# Nanobody replacements against a SURP motif-containing protein

An arginine on a helix of the target, U2 snRNP-associated SURP motif-containing protein-like from Bilateria, lay where CDR1 and CDR3 of the starting nanobody converged. All structures and effects on binding were computed predictions, not measurements.

Target sequence, possibly a single domain: TLCIALVKVVIPTERPLLQLIHRMIEFVVREGPMFEAMIMNREINNPMFRFLFENQSPAHVYYRWRLYSILQGETPTRWRTDEFRMFKNGSWWRPPPINPYLQGMPEELAPQVEHHIPKKGQLSE

Starting nanobody: QVQLVESGGGLVQPGGSLRLSCAASGIIFPFSTAGWYRQAPGKQRELVARSKSLGRTEYADSVKGRFTISRDNDKSTVYLQMNSLKPEDTAVYYCNILYLIRDGSHYESSWGQGTQVTVSS

In silico complex, binder last:
Amino acid sequence: TLCIALVKVVIPTERPLLQLIHRMIEFVVREGPMFEAMIMNREINNPMFRFLFENQSPAHVYYRWRLYSILQGETPTRWRTDEFRMFKNGSWWRPPPINPYLQGMPEELAPQVEHHIPKKGQLSE
Amino acid sequence: QVQLVESGGGLVQPGGSLRLSCAASGIIFPFSTAGWYRQAPGKQRELVARSKSLGRTEYADSVKGRFTISRDNDKSTVYLQMNSLKPEDTAVYYCNILYLIRDGSHYESSWGQGTQVTVSS
């Protein structure tokens, strides 16, 4: 059935969209679900907030996952990477990988990977 | 298949205490906010207490200092601790939960069946 579908989370690369998503999450975490409900009602026809309504889009998927992650006590730089369900009989979610170069992975967990990319010193100097 | 199960009401003497519980299932509880409302015979339903976010709460003036709303995310349950109860607190108490529907497209609210609280000697 559809409840076994896998939702793959991909972090958006468009900076303005990513910034808006993160700002929305900050407000929803601080102000609560009533704030999100208000914005959804007010901005239903605003293209800038389309990510709230297009529930199959990658941006919506990222927004919902990140909001859930923060509400569960995870941080912007550390979260579970194993697949999980947000509720019983719901879809499986696959979080994005933690990239040590982009996501702030602790250096002691990935120091050898960071030093394996030597091309920058060659090209810049 | 959203279900709200209320419990904890009953008959109590003035000055007594009761704790109401509202257990929710079928929702993503962290995306929800909940409150307690009450309705006395012949009166409109009124907000008693609402859990907002980050530990913030809202209380009706008539219950401030006596009632405390709390939530347990691990048990998907909202509580109302009612202390120093008065006859004027007699009412049917309802749990209301505003929750994000499962496809993520909008919020809906659901009401519990109500639980009677009676304060009398």
């Amino acid at each position: 059935t559809l409840c076994i579908a896998l939702v793959k989370v991909v972090i958006p690369t468009e900076r303005p969209l990513l910034q808006l998503i993160h700002r929305m999450i900050e407000f929803v975490v601080r102000e609560g679900p009533m704030f999100e409900a208000m914005i959804m009602n007010r901005e239903i026809n605003n293209p800038m907030f389309r990510f709230l309504f297009e529930n199959q889009s990658p941006a919506h998927v990222y927004y919902r996952w990140r909001l859930y992650s923060i509400l569960q006590g995870e941080t912007p730089t550390r979260w579970r990477t194993d697949e999980f369900r947000m509720f019983k009989n719901g879809s499986w979610w696959r979080p994005p990988p933690i990239n040590p170069y982009l996501q702030g992975m602790p250096e002691e967990l990935a120091p050898q990977v960071e030093h394996h990319i030597p091309k920058k010193g060659q090209l810049s100097e | 298949q959203v279900q709200l199960v209320e419990s904890g009401g009953g008959l109590v003497q003035p000055g007594g205490s009761l704790r109401l519980s509202c257990a929710a299932s079928g929702i993503i509880f962290p995306f929800s906010t909940a409150g307690w409302y009450r309705q006395a015979p012949g009166k409109q339903r009124e907000l008693v207490a609402r859990s907002k976010s980050l530990g913030r709460t809202e209380y009706a003036d008539s219950v401030k200092g006596r009632f405390t709303i709390s939530r347990d995310n691990d048990k998907s349950t909202v509580y109302l601790q009612m202390n120093s109860l008065k006859p004027e607190d007699t009412a049917v108490y309802y749990c209301n939960i505003l929750y994000l529907i499962r496809d993520g497209s909008h919020y809906e609210s659901s009401w519990g069946q109500g639980t009677q609280v009676t304060v009398s000697s």

Numbering is sequential along each chain and follows no antibody scheme. The arginine, target R64, packed against binder F31 and L100 and hydrogen-bonded to the backbone of binder G104. Each round modified the best design so far, called the working design, and was compared with it.

## 1. K52P and G55R

Neither K52 nor G55, in the binder's CDR2, had a steady target contact. The K52P, G55R variant was predicted to bind more tightly and became the working design.

P52 grazed target E31, G32 and P33, while R55 found no lasting partner. Binder R50 and L54 lost their packing on target M34 and V29, respectively, and binder R56 moved its hydrogen bond from the backbone of target R30 to that of E31. These contacts did not explain the gain. Proline may have stiffened the loop, but neither replacement was tested alone.

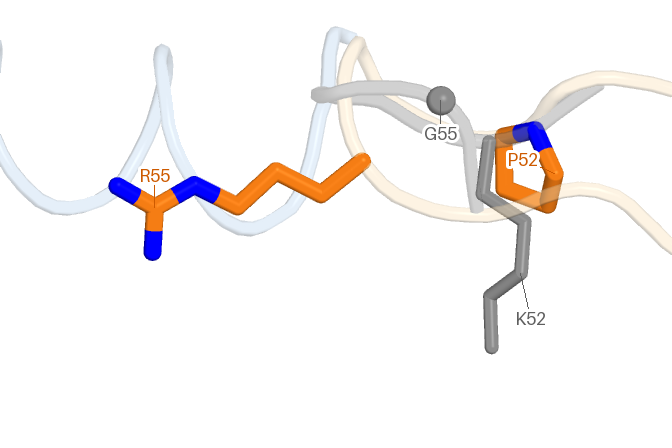
K52P and G55R, with old side chains gray and new ones orange; target residues, blue in close-ups, were too distant to draw here. Dashes in these pictures mark polar contacts in a single prediction; the text counts only contacts that most of the models share.

## 2. R56K

R56K replaced the CDR2 arginine that formed a salt bridge with target E31 and hydrogen-bonded to its backbone. Here the replacement sharply lowered predicted binding. No reliable pose emerged. Lysine kept the charge, so the loss probably reflected arginine's longer reach and its ability to donate hydrogen bonds in several directions.

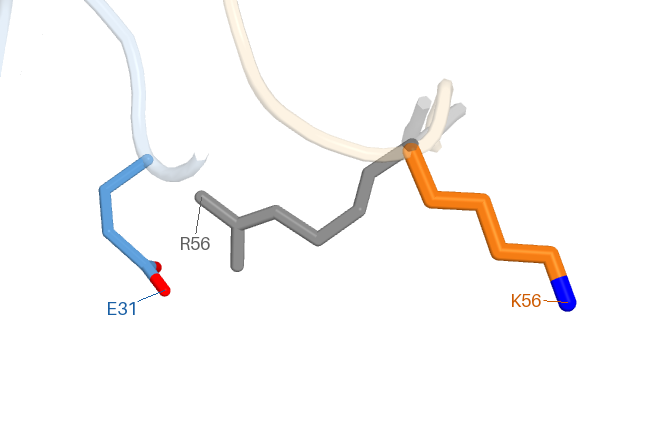
R56K laid onto the earlier pose, beside target E31.

## 3. P30L

P30L changed a CDR1 proline that rested against target Y68 and L71. It left the binder's modelled hold far looser. The nanobody adopted a different pose, with L30 against target F35, M38, I39 and R42. Proline's compact, rigid ring may have shaped CDR1 for the original patch in a way that leucine could not.

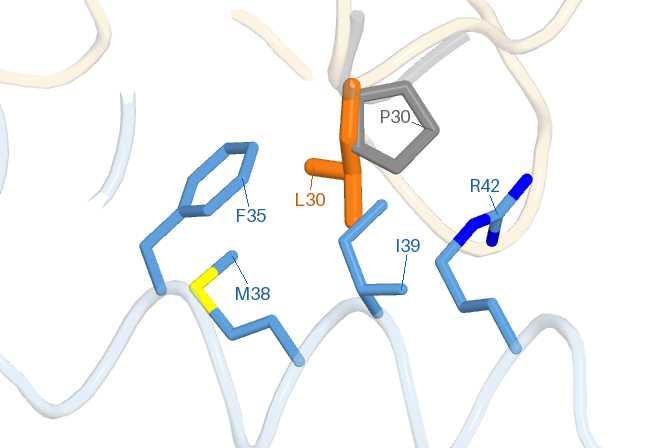
P30L with target F35, M38, I39 and R42, the old binder laid onto the new pose.

## 4. S32K

Binder S32, in CDR1, only brushed target P33. The S32K variant was predicted to bind much less tightly than the working design. It could not be placed with confidence, possibly because a long, charged side chain had no room so near the target surface.

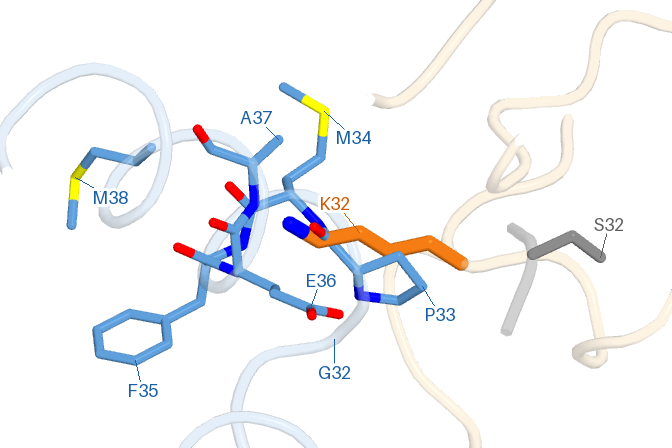
S32K laid onto the earlier pose, with target residues G32 through M38.

## 5. G26I

G26I replaced a CDR1 glycine that had no persistent target contact. Here the replacement lowered computed binding. I26 also stayed clear of the target, but binder I28 lost target Y68 and M86. Binder F31 gained target F87, and binder T33 and R50 gained target M34. A branched residue may have restricted a backbone that needed glycine's flexibility to position I28.

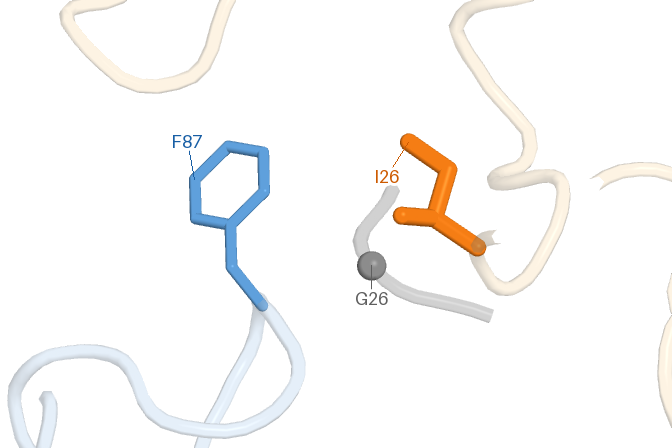
G26I with target F87.

## 6. P52W and Y107R

P52W replaced the CDR2 proline that skimmed target E31, G32 and P33. Y107R replaced a CDR3 tyrosine that lay across target P33, E36, A37 and M40 and hydrogen-bonded to E36. The pair left the predicted hold far looser, and no dependable pose was found. Losing the tyrosine's broad packing, crowding CDR2 with tryptophan, or both could have been responsible.

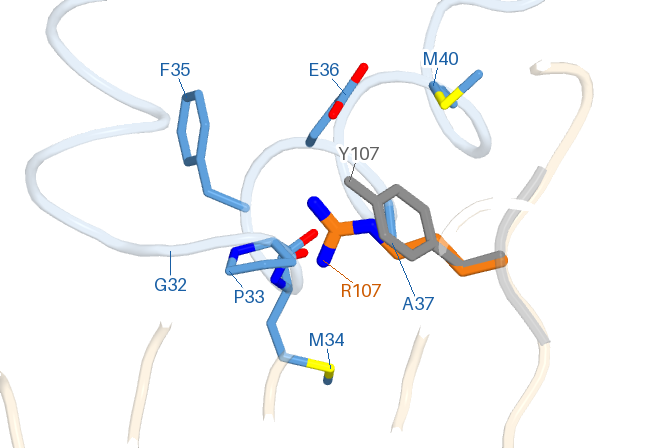
Y107R laid onto the earlier pose, with target residues including P33, E36, A37 and M40.

## 7. L100I and S105Y

In the binder's CDR3, L100 packed against target M40 and R64, and S105 lightly touched M40. The L100I, S105Y variant was predicted to bind far less tightly.

The pose shifted, with I100 meeting target F87 and Y105 meeting target N55. Binder P30 and F31 both lost target Y68, and F31 also lost R64. Either the altered branching at 100 or the bulk at 105 may have displaced CDR1.

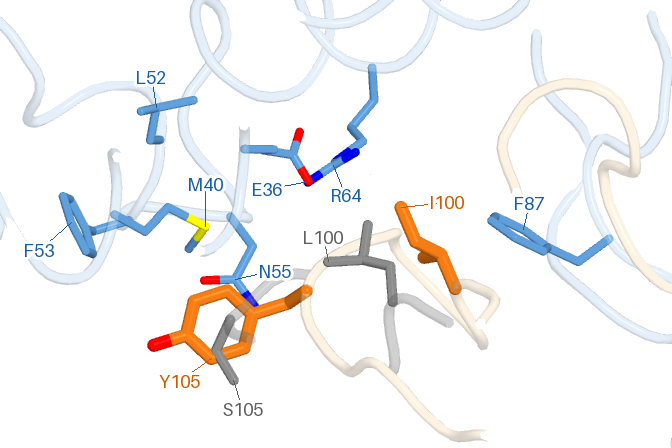
L100I and S105Y with target residues including M40, N55, R64 and F87.

## 8. S105T

S105T added a methyl group to the CDR3 serine at the edge of target M40. Here the replacement raised predicted binding and was carried forward. T105 packed against target N55. Tyrosine had also reached N55, so that contact did not guarantee a gain; the smaller threonine probably made it without disturbing the pose.

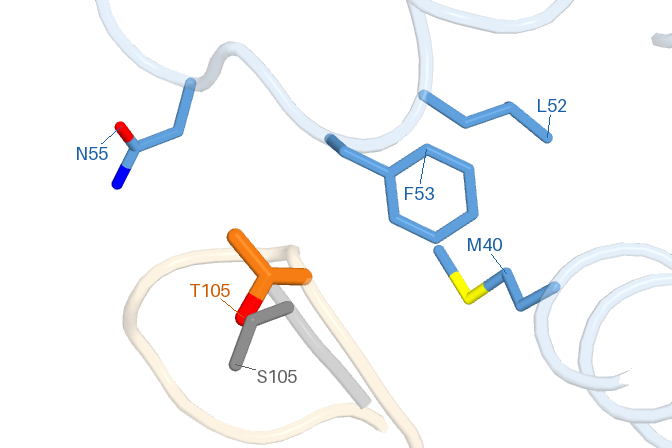
S105T with target M40, L52, F53 and N55.

## 9. R56K

R56K was repeated on the updated working design, where binder R56 still formed a salt bridge with target E31. It again left the computed hold far looser. The pose shifted and K56 kept no stable contact, supporting the inference that positive charge alone was insufficient.

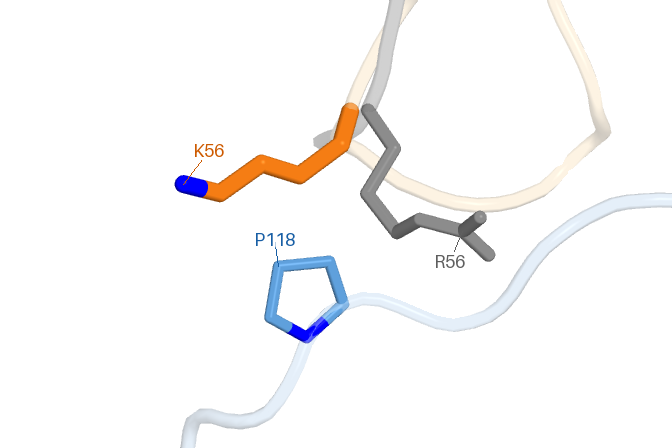
R56K with target P118, the old binder laid onto the new pose.

## 10. G104A

Binder G104, in CDR3, hydrogen-bonded through its backbone to target R64. The G104A variant was predicted to bind about as tightly as the working design and was not retained. Alanine preserved the bond and added packing against R64. The backbone interaction, available to either residue, was probably what mattered.

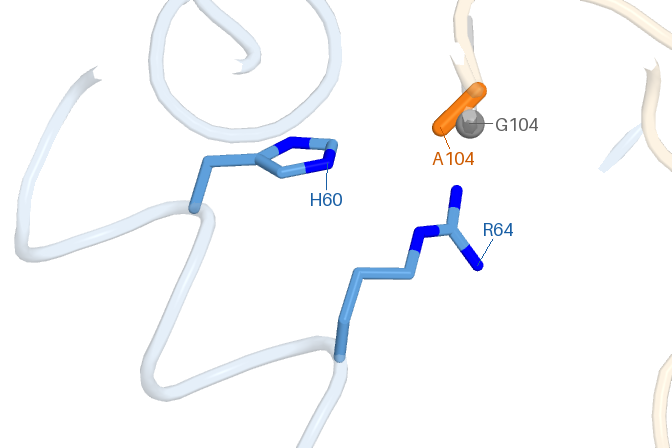
G104A with target H60 and R64.

## 11. L54I

L54I altered a CDR2 leucine in marginal contact with target L71. Here the replacement kept modelled binding about steady, and leucine stayed. I54 had no consistent target contact, suggesting that the marginal one had contributed little.

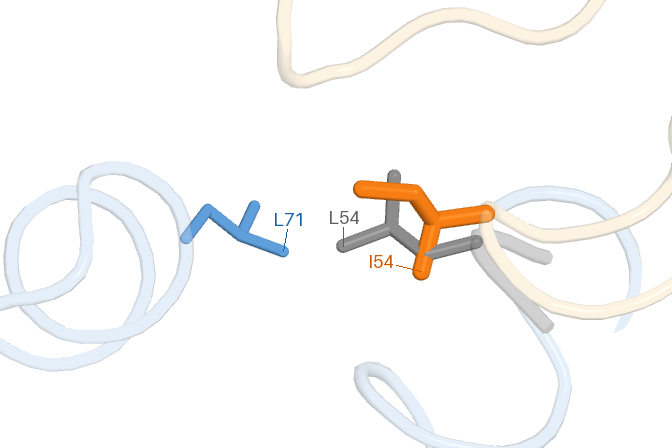
L54I with target L71.

## 12. R56K and T105V

R56K and T105V replaced the binder's salt-bridge partner for target E31 and its packing partner for target N55. Together they left the predicted hold far looser, with no trustworthy pose. R56K alone had already caused large losses, so this round revealed little about valine at 105.

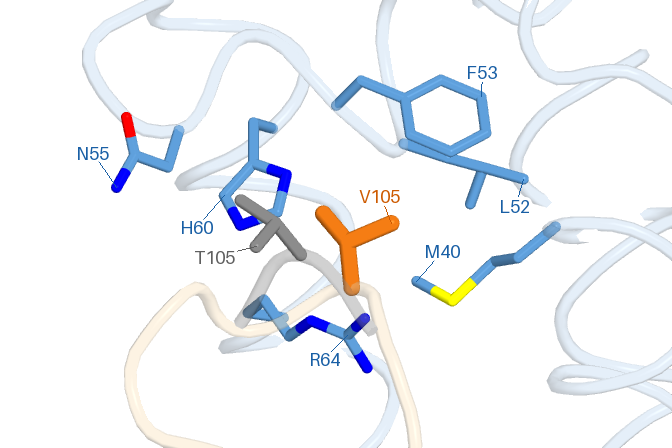
T105V laid onto the earlier pose, with target residues including F53 and N55.

## 13. L98F

Binder L98, in CDR3, packed against target M34. The L98F variant was predicted to bind more tightly and became the working design. F98 kept M34 and also reached target P33 and A37. Its larger, flat ring probably covered more of this nonpolar helical surface.

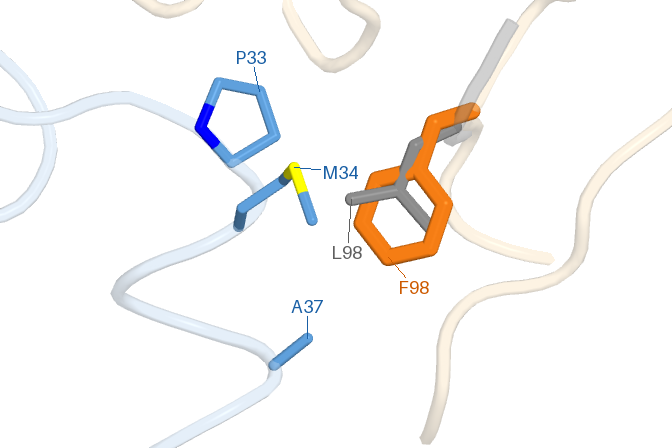
L98F with target P33, M34 and A37.

## 14. F31M and Y107W

F31M replaced the CDR1 ring seated against target R64, L67, Y68 and L71. Y107W enlarged the CDR3 ring lying on target P33, E36, A37 and M40. Here the pair lowered computed binding.

M31 lost L71, and W107 lost M40 while keeping a hydrogen bond to E36. Binder P30 moved from target L71 to Q72. Poorer nonpolar packing at either site could have explained the decline.

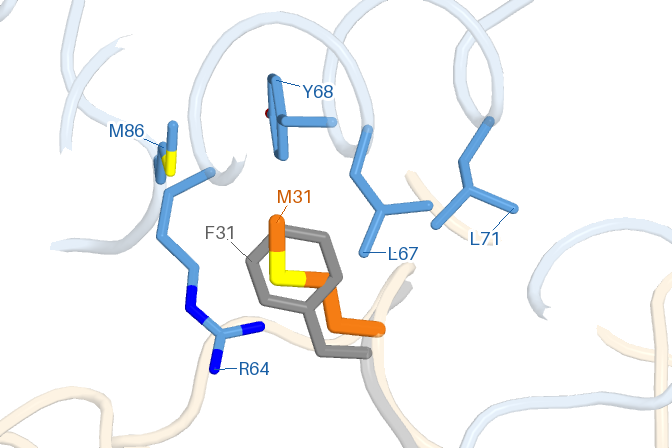
F31M with target R64, L67, Y68, L71 and M86.

## 15. F31T and D103L

F31T replaced the same CDR1 phenylalanine, and D103L replaced a CDR3 aspartate whose backbone hydrogen-bonded to target N55. The pair left the modelled hold looser.

T31 retained target L67 and L71 but lost R64 and Y68. L103 packed against N55, and its backbone bonded to target H60 instead. Threonine was plausibly too small for the patch, although the effect of D103L could not be separated.

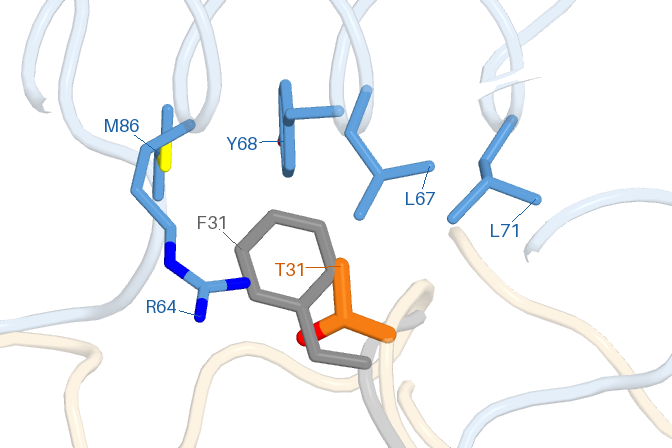
F31T with target R64, L67, Y68, L71 and M86.

## The final design

The best design came from round 13 and carried K52P, G55R, L98F and S105T. It was predicted to bind far more tightly than the starting nanobody, and its interface was modelled with confidence.

Final nanobody: QVQLVESGGGLVQPGGSLRLSCAASGIIFPFSTAGWYRQAPGKQRELVARSPSLRRTEYADSVKGRFTISRDNDKSTVYLQMNSLKPEDTAVYYCNIFYLIRDGTHYESSWGQGTQVTVSS

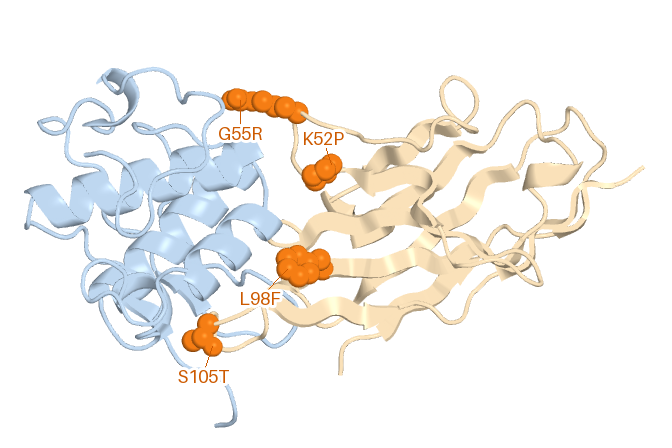
The final complex, with the target pale blue, the binder pale orange and side chains that differ from the start as orange spheres.

## What the target wants from a binder

The predictions favored ring-shaped side chains on two helical patches. Binder P30 and F31 covered the target patch formed by R64, L67, Y68 and L71, with binder I28 extending to target M86 and F87. Binder F98 and Y107 covered target P33, M34, A37 and M40, and the tyrosine also hydrogen-bonded to target E36.

Around these patches, the predictions favored arginine at binder position 56 for target E31, threonine at 105 for target F53 and N55, and leucine at 100 for target R64. The backbones of binder 103 and 104 bonded to target N55 and R64, with glycine or alanine acceptable at 104. Binder P52 and R55 were supported only as a pair.

The binder replacements to avoid were R56K, P30L, S32K and, less severely, G26I. Changes at binder F31, L100 and Y107 lowered predicted binding in paired replacements and were never tested alone, so the case for keeping those residues was less direct.